# Side-chain preferences of an antibody Fv modelled against an actinomycete cupin

The target is a quercetin dioxygenase-like cupin family protein from Actinomycetes: MRVTETPNAVMTTYASPTQGSQELSVWRVEMKATAQGPVHVVDSEQVWTGLSGHARISLGTEELELKAGEALVLPAGVERQVTATEDFTAVVSGYGHAKVSVPGEDTDRGTPPWIS

The starting design is an antibody Fv: VH: EVQLLESGGGLVQPGGSLRLSCAASGFTSDYARESWVRQAPGKGLEWVSSILNNSYTTYYADSVKGRFTISRDNSKNTLYLQMNSLRAEDTAVYYCARDNPGEPGDPSGLSVWGQGTTVTVSS VL: QAVLTQPASLSASPGASASLTCTLRSGISVGKYNIYWYQQKPGSPPQYLLRYYSDSYKQQGSGVPSRFSGSKDASANAGILLISGLQSEDEADYYCMIGYDSSYVFGGGTKLTVL

The predicted pose of the binder on its target:
């Protein structure tokens, strides 16, 4: 398993294209209480499955909650921001070649290392 | 902290070639968007080219397409600009610049700049 | 028509405020873009000042005094750099920038004179 640390999270990659998959990536997200990820867009669908704790997810104009035992579908092309309201963990499934972009810019970031 | 240092500028005749280098010290993010920005004497800033560190996708201003090539050597943490078929209009100070993302969702504005290297294209 | 337009020059007195505008071309909405601001003094590279998207999504550059701030004027389709409490050291060229069309686009720059 590959581990990537960011300022807001610890990402553990379970499966990805560089680890032998064709289409999908699966990774674990760990966020400490009060951590807030960036506002961003992903060009493909992701499914977030809560394992422990609680997060608030801004998705377009909606505010959603995710807690243990629940799952949310984050559609392609919609702005999102994840905020951990308590220590939070989830498993995320998505496209292994997903590209990330940032609102307010016509520039992209390519595929995050925990996805690829 | 990241520091950027350009080199390779100089005097060249029209139609000539130069290769600019930009050595980075310190950590370089896999998500960085590394760029060349130039400034002709007495003029404003003009974006020239960018490369994504993770995918090596490249982008060019229309004024340099087909003549300039941006590239990167990961082992040396160095950005390059190969400039061919140079014209008098390419005379400028060339800056390397980049964002400094902690993660892919961070804004991609040019927050880190080098000191510049001067290219003069003259007969 | 240029993507970003800035007035070529602006003068203001020490201690006063200066409001520098960056107007986007018709058909490009200021509300959709991060507006980046840079200061450049003679003989030096540009230095990042700040980014403004909205009051809840903005960033001050490292070491940039709080008297520098960003905003937007939607009716004028413009980004605004406000410099309050002007000091002689604020005399410089100021550029705005947006990430547009897979590239970075700069305004023509404003020379600020503090008299």
């Amino acid at each position: 398993m590959r581990v990537t640390e960011t300022p807001n999270a610890v990402m553990t990659t379970y499966a990805s294209p560089t680890q032998g998959s064709q289409e999908l990536s699966v990774w674990r997200v760990e966020m400490k209480a009060t951590a807030q990820g960036p506002v961003h867009v992903v060009d493909s669908e992701q499914v977030w499955t809560g394992l422990s704790g609680h997060a608030r997810i801004s998705l377009g104009t909606e505010e959603l909650e995710l807690k243990a035992g629940e799952a949310l579908v984050l559609p392609a092309g919609v702005e999102r921001q994840v905020t951990a309201t308590e220590d939070f963990t989830a498993v995320v499934s998505g496209y292994g070649h997903a590209k990330v972009s940032v609102p307010g810019e016509d520039t992209d970031r390519g595929t995050p290392p925990w996805i690829s | 902290e990241v520091q950027l240092l350009e080199s390779g500028g100089g005097l060249v005749q029209p139609g000539g070639s130069l290769r600019l280098s930009c050595a980075a010290s310190g950590f370089t993010s896999d998500y960085a968007r590394e760029s060349w920005v130039r400034q002709a004497p007495g003029k404003g800033l003009e974006w020239v080219s960018s490369i994504l560190n993770n995918s090596y996708t490249t982008y060019y201003a229309d004024s340099v397409k087909g003549r300039f090539t941006i590239s990167r050597d990961n082992s040396k943490n160095t950005l390059y600009l190969q400039m061919n078929s140079l014209r008098a209009e390419d005379t400028a100070v060339y800056y390397c610049a980049r964002d400094n993302p902690g993660e892919p969702g961070d804004p991609s504005g040019l927050s880190v700049w080098g000191q510049g290297t001067t290219v003069t294209v003259s007969s | 028509q240029a993507v970003l337009t800035q007035p070529a020059s602006l003068s203001a007195s020490p201690g006063a405020s200066a409001s520098l505008t960056c107007t986007l071309r018709s058909g490009i909405s200021v509300g959709k873009y991060n507006i980046y601001w840079y200061q450049q003094k003679p003989g030096s590279p540009p230095q990042y000042l700040l980014r403004y998207y909205s009051d809840s999504y903005k960033q001050q550059g490292s070491g940039v005094p709080s008297r520098f701030s960003g905003s937007k004027d939607a009716s004028a389709n413009a980004g605004i750099l406000l410099i309050s409490g002007l000091q002689s050291e604020d005399e410089a060229d100021y550029y705005c920038m947006i990430g547009y069309d897979s590239s970075y686009v700069f305004g023509g720059g404003t020379k600020l004179t503090v008299l």

Binder residues carry the prefix HC (heavy chain) or LC (light chain), and unprefixed residues belong to the target. Numbering is sequential along each chain and follows no antibody scheme.

The site centres on the target loop from Val100 to Trp114. The light chain meets Pro103 to Asp106, while the heavy chain surrounds Arg109 and reaches Thr6, Asn8 and Pro38. All structures and binding outcomes here are computed predictions, not measurements. Each variant is compared with the template, the best design so far, which is initially the starting Fv.

## The heavy-chain loops and the Asp106–Thr111 stretch

The first variant changes HC asparagine 54 to glycine and LC tyrosine 100 to arginine. The asparagine hydrogen-bonds to the backbone of Arg109 and Thr111, while the tyrosine grazes Asp106. Predicted binding is essentially unchanged, and the template stays. HC Gly54 has no lasting contact and LC Tyr33 releases Asp106, but a new backbone bond from LC Ser102 to Asp106 may compensate.

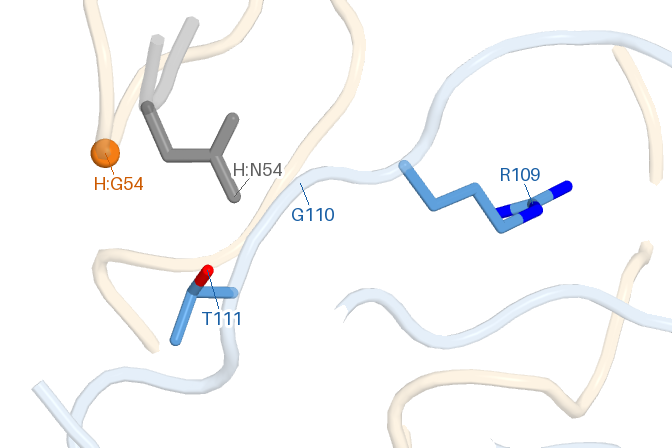
HC asparagine 54 to glycine, with the old residue in gray, the new in orange, and target Arg109, Gly110 and Thr111 in blue. These views use one predicted model apiece and draw its polar contacts as dashes; only those that persist from model to model count as bonds in the text.

Mutating HC leucine 52 to phenylalanine enlarges a CDR-H2 residue in light contact with Asp108, Arg109 and Gly110. This variant is expected to be a weaker binder. No reliable pose emerges, so crowding by the ring is only a conjecture.

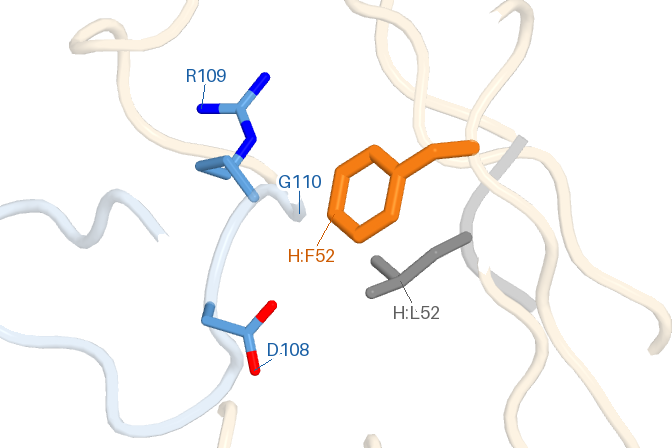
HC leucine 52 to phenylalanine, beside target Asp108, Arg109 and Gly110.

In CDR-H3, HC aspartate 106 to phenylalanine is paired with HC glycine 109 to lysine. The aspartate's backbone bonds to target Arg109, and the glycine brushes Glu105. A much weaker binder is predicted. Without a trustworthy model of the complex, the effects of added bulk and altered charge cannot be separated.

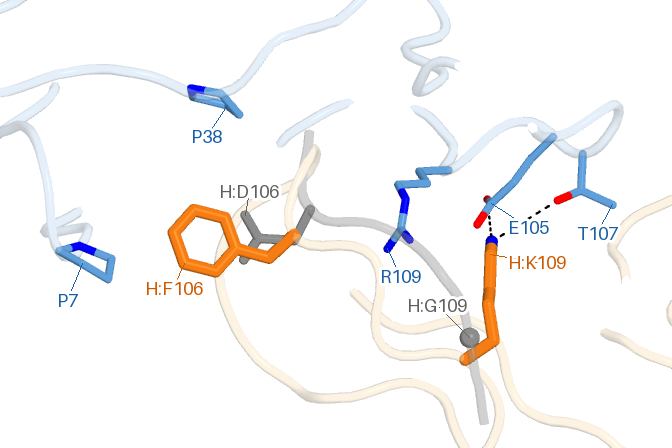
HC aspartate 106 to phenylalanine and HC glycine 109 to lysine, with target Pro38, Glu105 and Arg109.

The mutation of LC serine 102 to histidine alters a CDR-L3 residue that only just reaches Asp106 and Thr107. The variant is expected to bind about as well as the template. Histidine hydrogen-bonds to Asp108 and the Asp106 backbone, while HC Asn54 loses its bond to Thr111, so the changes may offset each other.

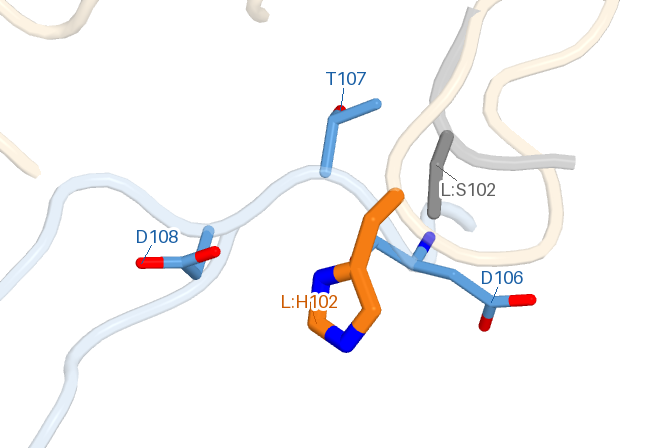
LC serine 102 to histidine, near target Asp106, Thr107 and Asp108.

Changing HC proline 101 to phenylalanine replaces a CDR-H3 residue resting against Arg109. The result is expected to be a much stronger binder and becomes the template. Phenylalanine keeps the same partner, and its broad aromatic face probably suits the flat guanidinium group better. Removing proline may also relax the loop, as contacts elsewhere rearrange.

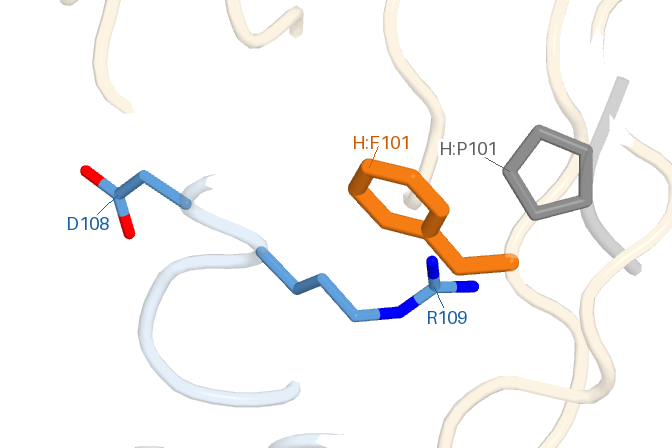
HC proline 101 to phenylalanine, with target Asp108 and Arg109.

Further along CDR-H3, HC proline 104 to lysine removes a ring lying against Val100 and Trp114. Expected binding holds steady, and the mutation is not retained. Lysine merely skims Asn8, while LC Tyr33 engages Asp106. The proline's packing appears dispensable here.

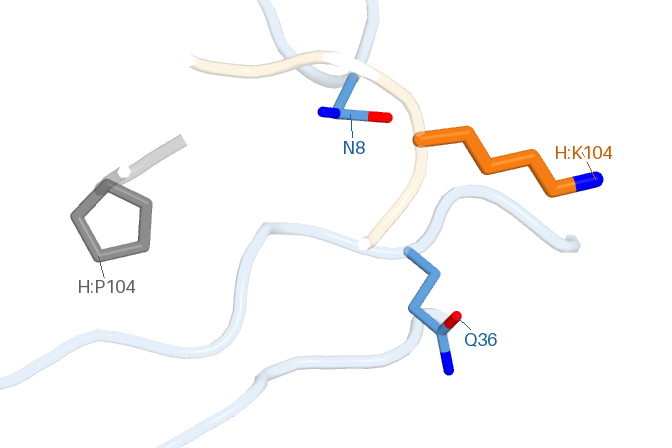
HC proline 104 to lysine, with the old binder superimposed on the new pose, near target Asn8 and Gln36.

HC phenylalanine 101 to tyrosine adds a hydroxyl to the ring that meets Arg109. The two are predicted to bind comparably, so phenylalanine stays. Tyrosine packs against the same residue without a new hydrogen bond, suggesting that the ring is what matters.

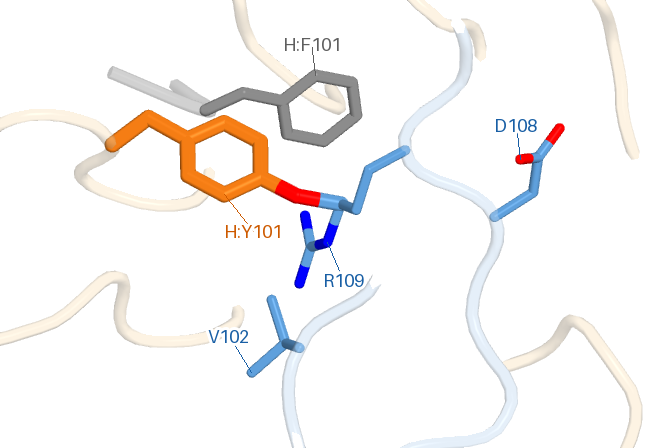
HC phenylalanine 101 to tyrosine, with target Val102, Asp108 and Arg109.

HC phenylalanine 101 to arginine gives Arg109 a charged neighbour instead. This is expected to make a weaker binder. The new arginine still packs there and even bonds to the Arg109 backbone, but repulsion between like charges and loss of the aromatic face probably outweigh that gain.

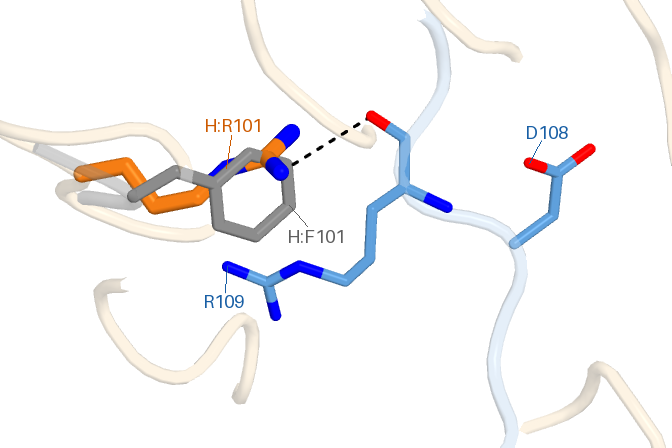
HC phenylalanine 101 to arginine, beside target Asp108 and Arg109.

Another variant combines HC leucine 52 to isoleucine with LC tyrosine 53 to tryptophan. The leucine now lies against Asp108 and Arg109, and the CDR-L2 tyrosine against Gly104. Little changes in predicted binding, and neither mutation is kept. Both replacements preserve those contacts, with isoleucine also reaching Gly110, consistent with conservative exchanges.

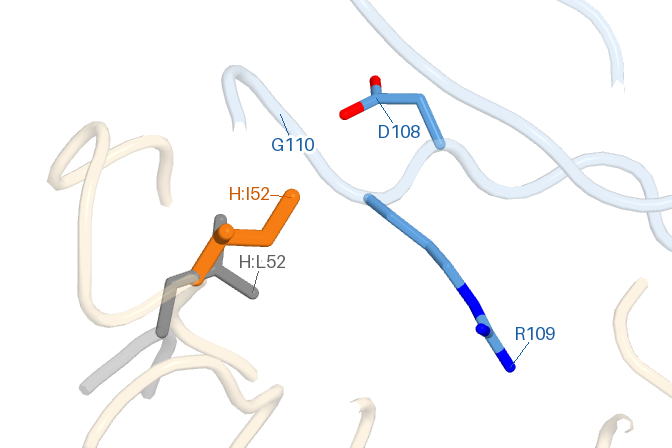
HC leucine 52 to isoleucine, with target Asp108, Arg109 and Gly110.

## The light chain along Pro103–Thr107

LC asparagine 34 to glycine accompanies LC glycine 99 to lysine. The CDR-L1 asparagine hydrogen-bonds to Pro103, Gly104 and Glu105, and the CDR-L3 glycine shares a backbone bond with Asp106. The pair is expected to be neither stronger nor weaker as a binder, leaving the template in place. LC Gly34 keeps only the backbone bond to Gly104. Lysine forms a salt bridge with Glu105 but approaches the positive Arg109, so gains and losses plausibly cancel.

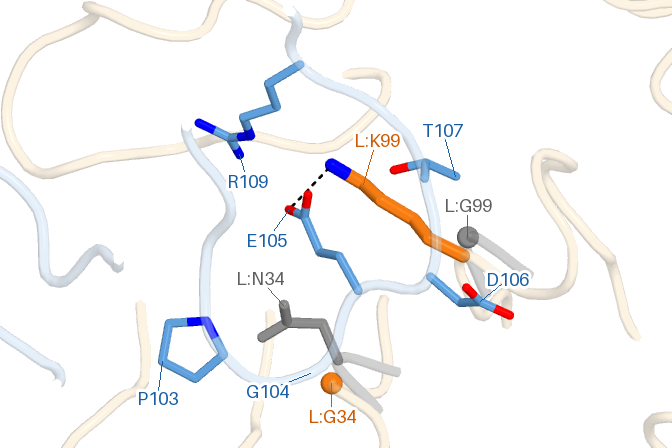
LC glycine 99 to lysine and LC asparagine 34 to glycine, along target Pro103 to Thr107 and Arg109.

LC glycine 99 to aspartate places an acid at the same position, where the template offers only the backbone bond to Asp106. A stronger binder is expected, and it becomes the template. Aspartate keeps that bond, packs against Glu105 and Thr107, and hydrogen-bonds to the Thr107 side chain and the backbone of Asp106 and Thr107. This network apparently outweighs the nearby negative charge of Glu105.

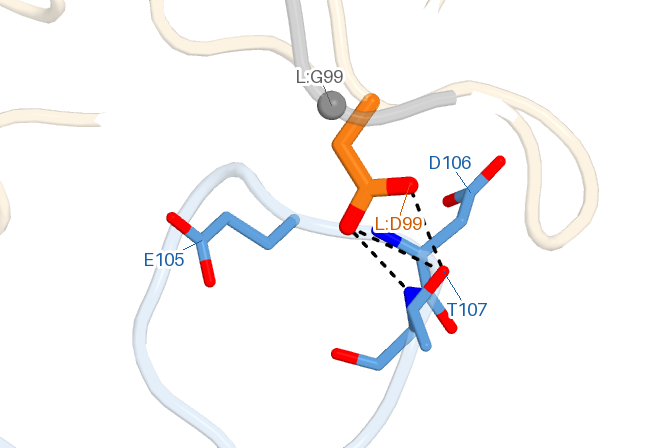
LC glycine 99 to aspartate, with target Glu105, Asp106 and Thr107.

LC aspartate 99 to asparagine removes the charge from that network, while LC asparagine 34 to leucine replaces a residue bonded to the Pro103 and Gly104 backbone. Together they give a similar predicted binder and are not adopted. LC Asn99 reproduces the aspartate's hydrogen bonds, suggesting that these matter more than charge. Leucine trades the Pro103 bond for packing against Glu105.

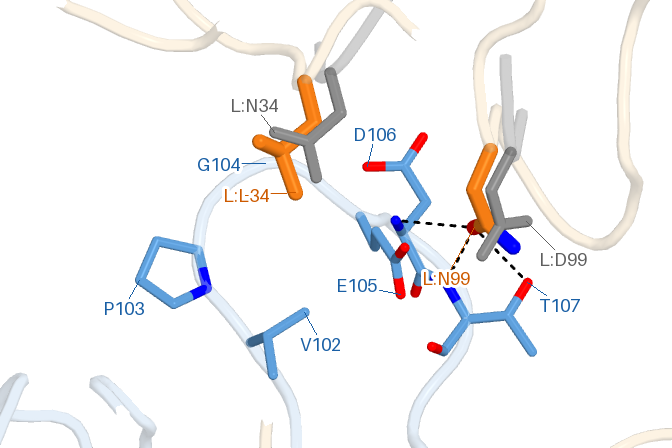
LC aspartate 99 to asparagine and LC asparagine 34 to leucine, along target Val102 to Thr107.

Two mutations flank Asp106: LC tyrosine 33 to asparagine and LC tyrosine 100 to lysine. The first tyrosine packs against it and supplies a hydrogen bond, whereas the second scarcely reaches it. The variant is expected to be a far weaker binder. LC Lys100 gains a salt bridge to Asp106, but LC Lys32 loses its own, and LC Asn33 only brushes Gly104. Losing the LC Tyr33 contacts is a plausible cause, though neither mutation is tested alone.

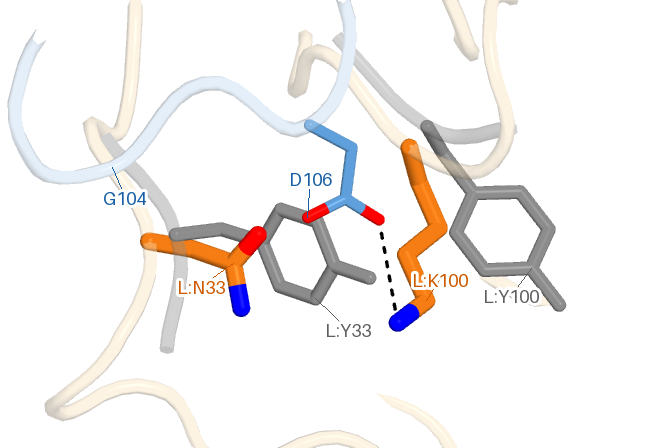
LC tyrosine 33 to asparagine and LC tyrosine 100 to lysine, with target Gly104 and Asp106.

LC tyrosine 33 to phenylalanine removes just the hydroxyl from this partner of Asp106, alongside HC proline 107 to leucine at a contact with Val102. The prediction is for a weaker binder. Phenylalanine packs without the hydrogen bond, leucine finds no stable partner, and the pose shifts, with HC Arg33 losing bonds to the Thr107 and Asp108 backbone. Either mutation could be responsible.

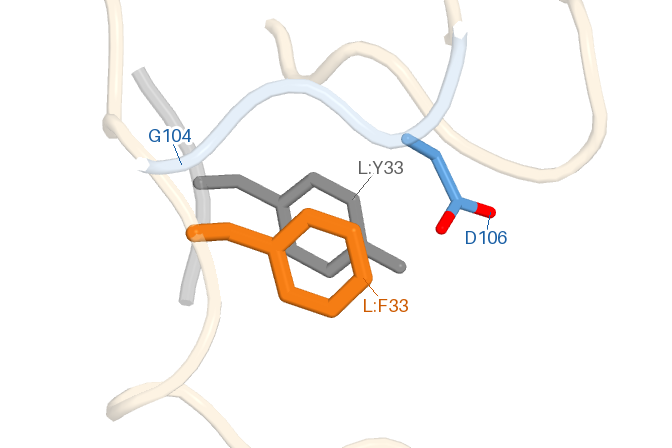
LC tyrosine 33 to phenylalanine, near target Gly104 and Asp106.

## The heavy chain near Thr6 and Arg109

HC leucine 52 to isoleucine recurs, now with HC glycine 102 to tryptophan. The leucine rests on Arg109, and the CDR-H3 glycine lightly contacts Thr6 and Pro7. This variant is expected to be a stronger binder, and both mutations are kept. Tryptophan nestles among Thr6, Pro38, His40, Val100 and Trp114, and its backbone bonds to Asn8. HC Asp106 replaces HC Asp99 as the salt-bridge partner of Arg109. Isoleucine makes only marginal contact and was part of a neutral pair earlier. Burial of the indole is therefore a plausible explanation, although the gain belongs to the two mutations together.

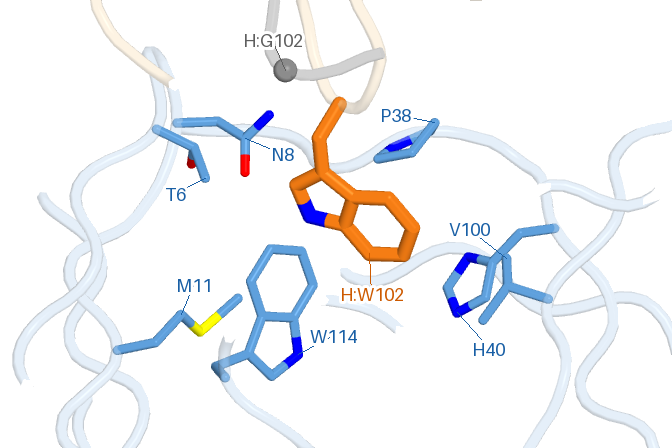
HC glycine 102 to tryptophan, with target Thr6, Asn8, Pro38, His40, Val100 and Trp114.

## The whole interface

The best design carries HC Ile52, HC Phe101, HC Trp102 and LC Asp99. Its interface is confidently modelled, and it is expected to be a much stronger binder than the starting Fv.

Its sequence is: VH: EVQLLESGGGLVQPGGSLRLSCAASGFTSDYARESWVRQAPGKGLEWVSSIINNSYTTYYADSVKGRFTISRDNSKNTLYLQMNSLRAEDTAVYYCARDNFWEPGDPSGLSVWGQGTTVTVSS VL: QAVLTQPASLSASPGASASLTCTLRSGISVGKYNIYWYQQKPGSPPQYLLRYYSDSYKQQGSGVPSRFSGSKDASANAGILLISGLQSEDEADYYCMIDYDSSYVFGGGTKLTVL

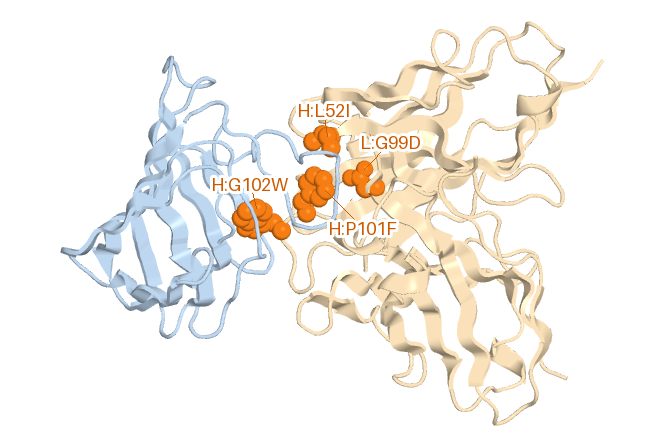
The final complex, with the target in pale blue, the binder in pale orange, and side chains differing from the start as orange spheres.

The predictions favor an aromatic ring, phenylalanine or tyrosine, at HC 101 against Arg109, and a short hydrogen-bonding side chain, aspartate or probably asparagine, at LC 99 beside Asp106 and Thr107. They also favor tryptophan at HC 102 on the patch around Pro38 and Trp114, at least together with isoleucine at HC 52. LC Tyr33 on Asp106 and HC Pro107 on Val102 appear worth preserving, though that evidence comes from paired mutations. HC 104 and LC 102 tolerate the replacements tried.

The predictions disfavor arginine at HC 101, phenylalanine at HC 52, and the combination of HC Phe106 with HC Lys109. An added hydrogen bond or salt bridge does not by itself promise stronger predicted binding, particularly when an existing one is lost or like charges are brought together.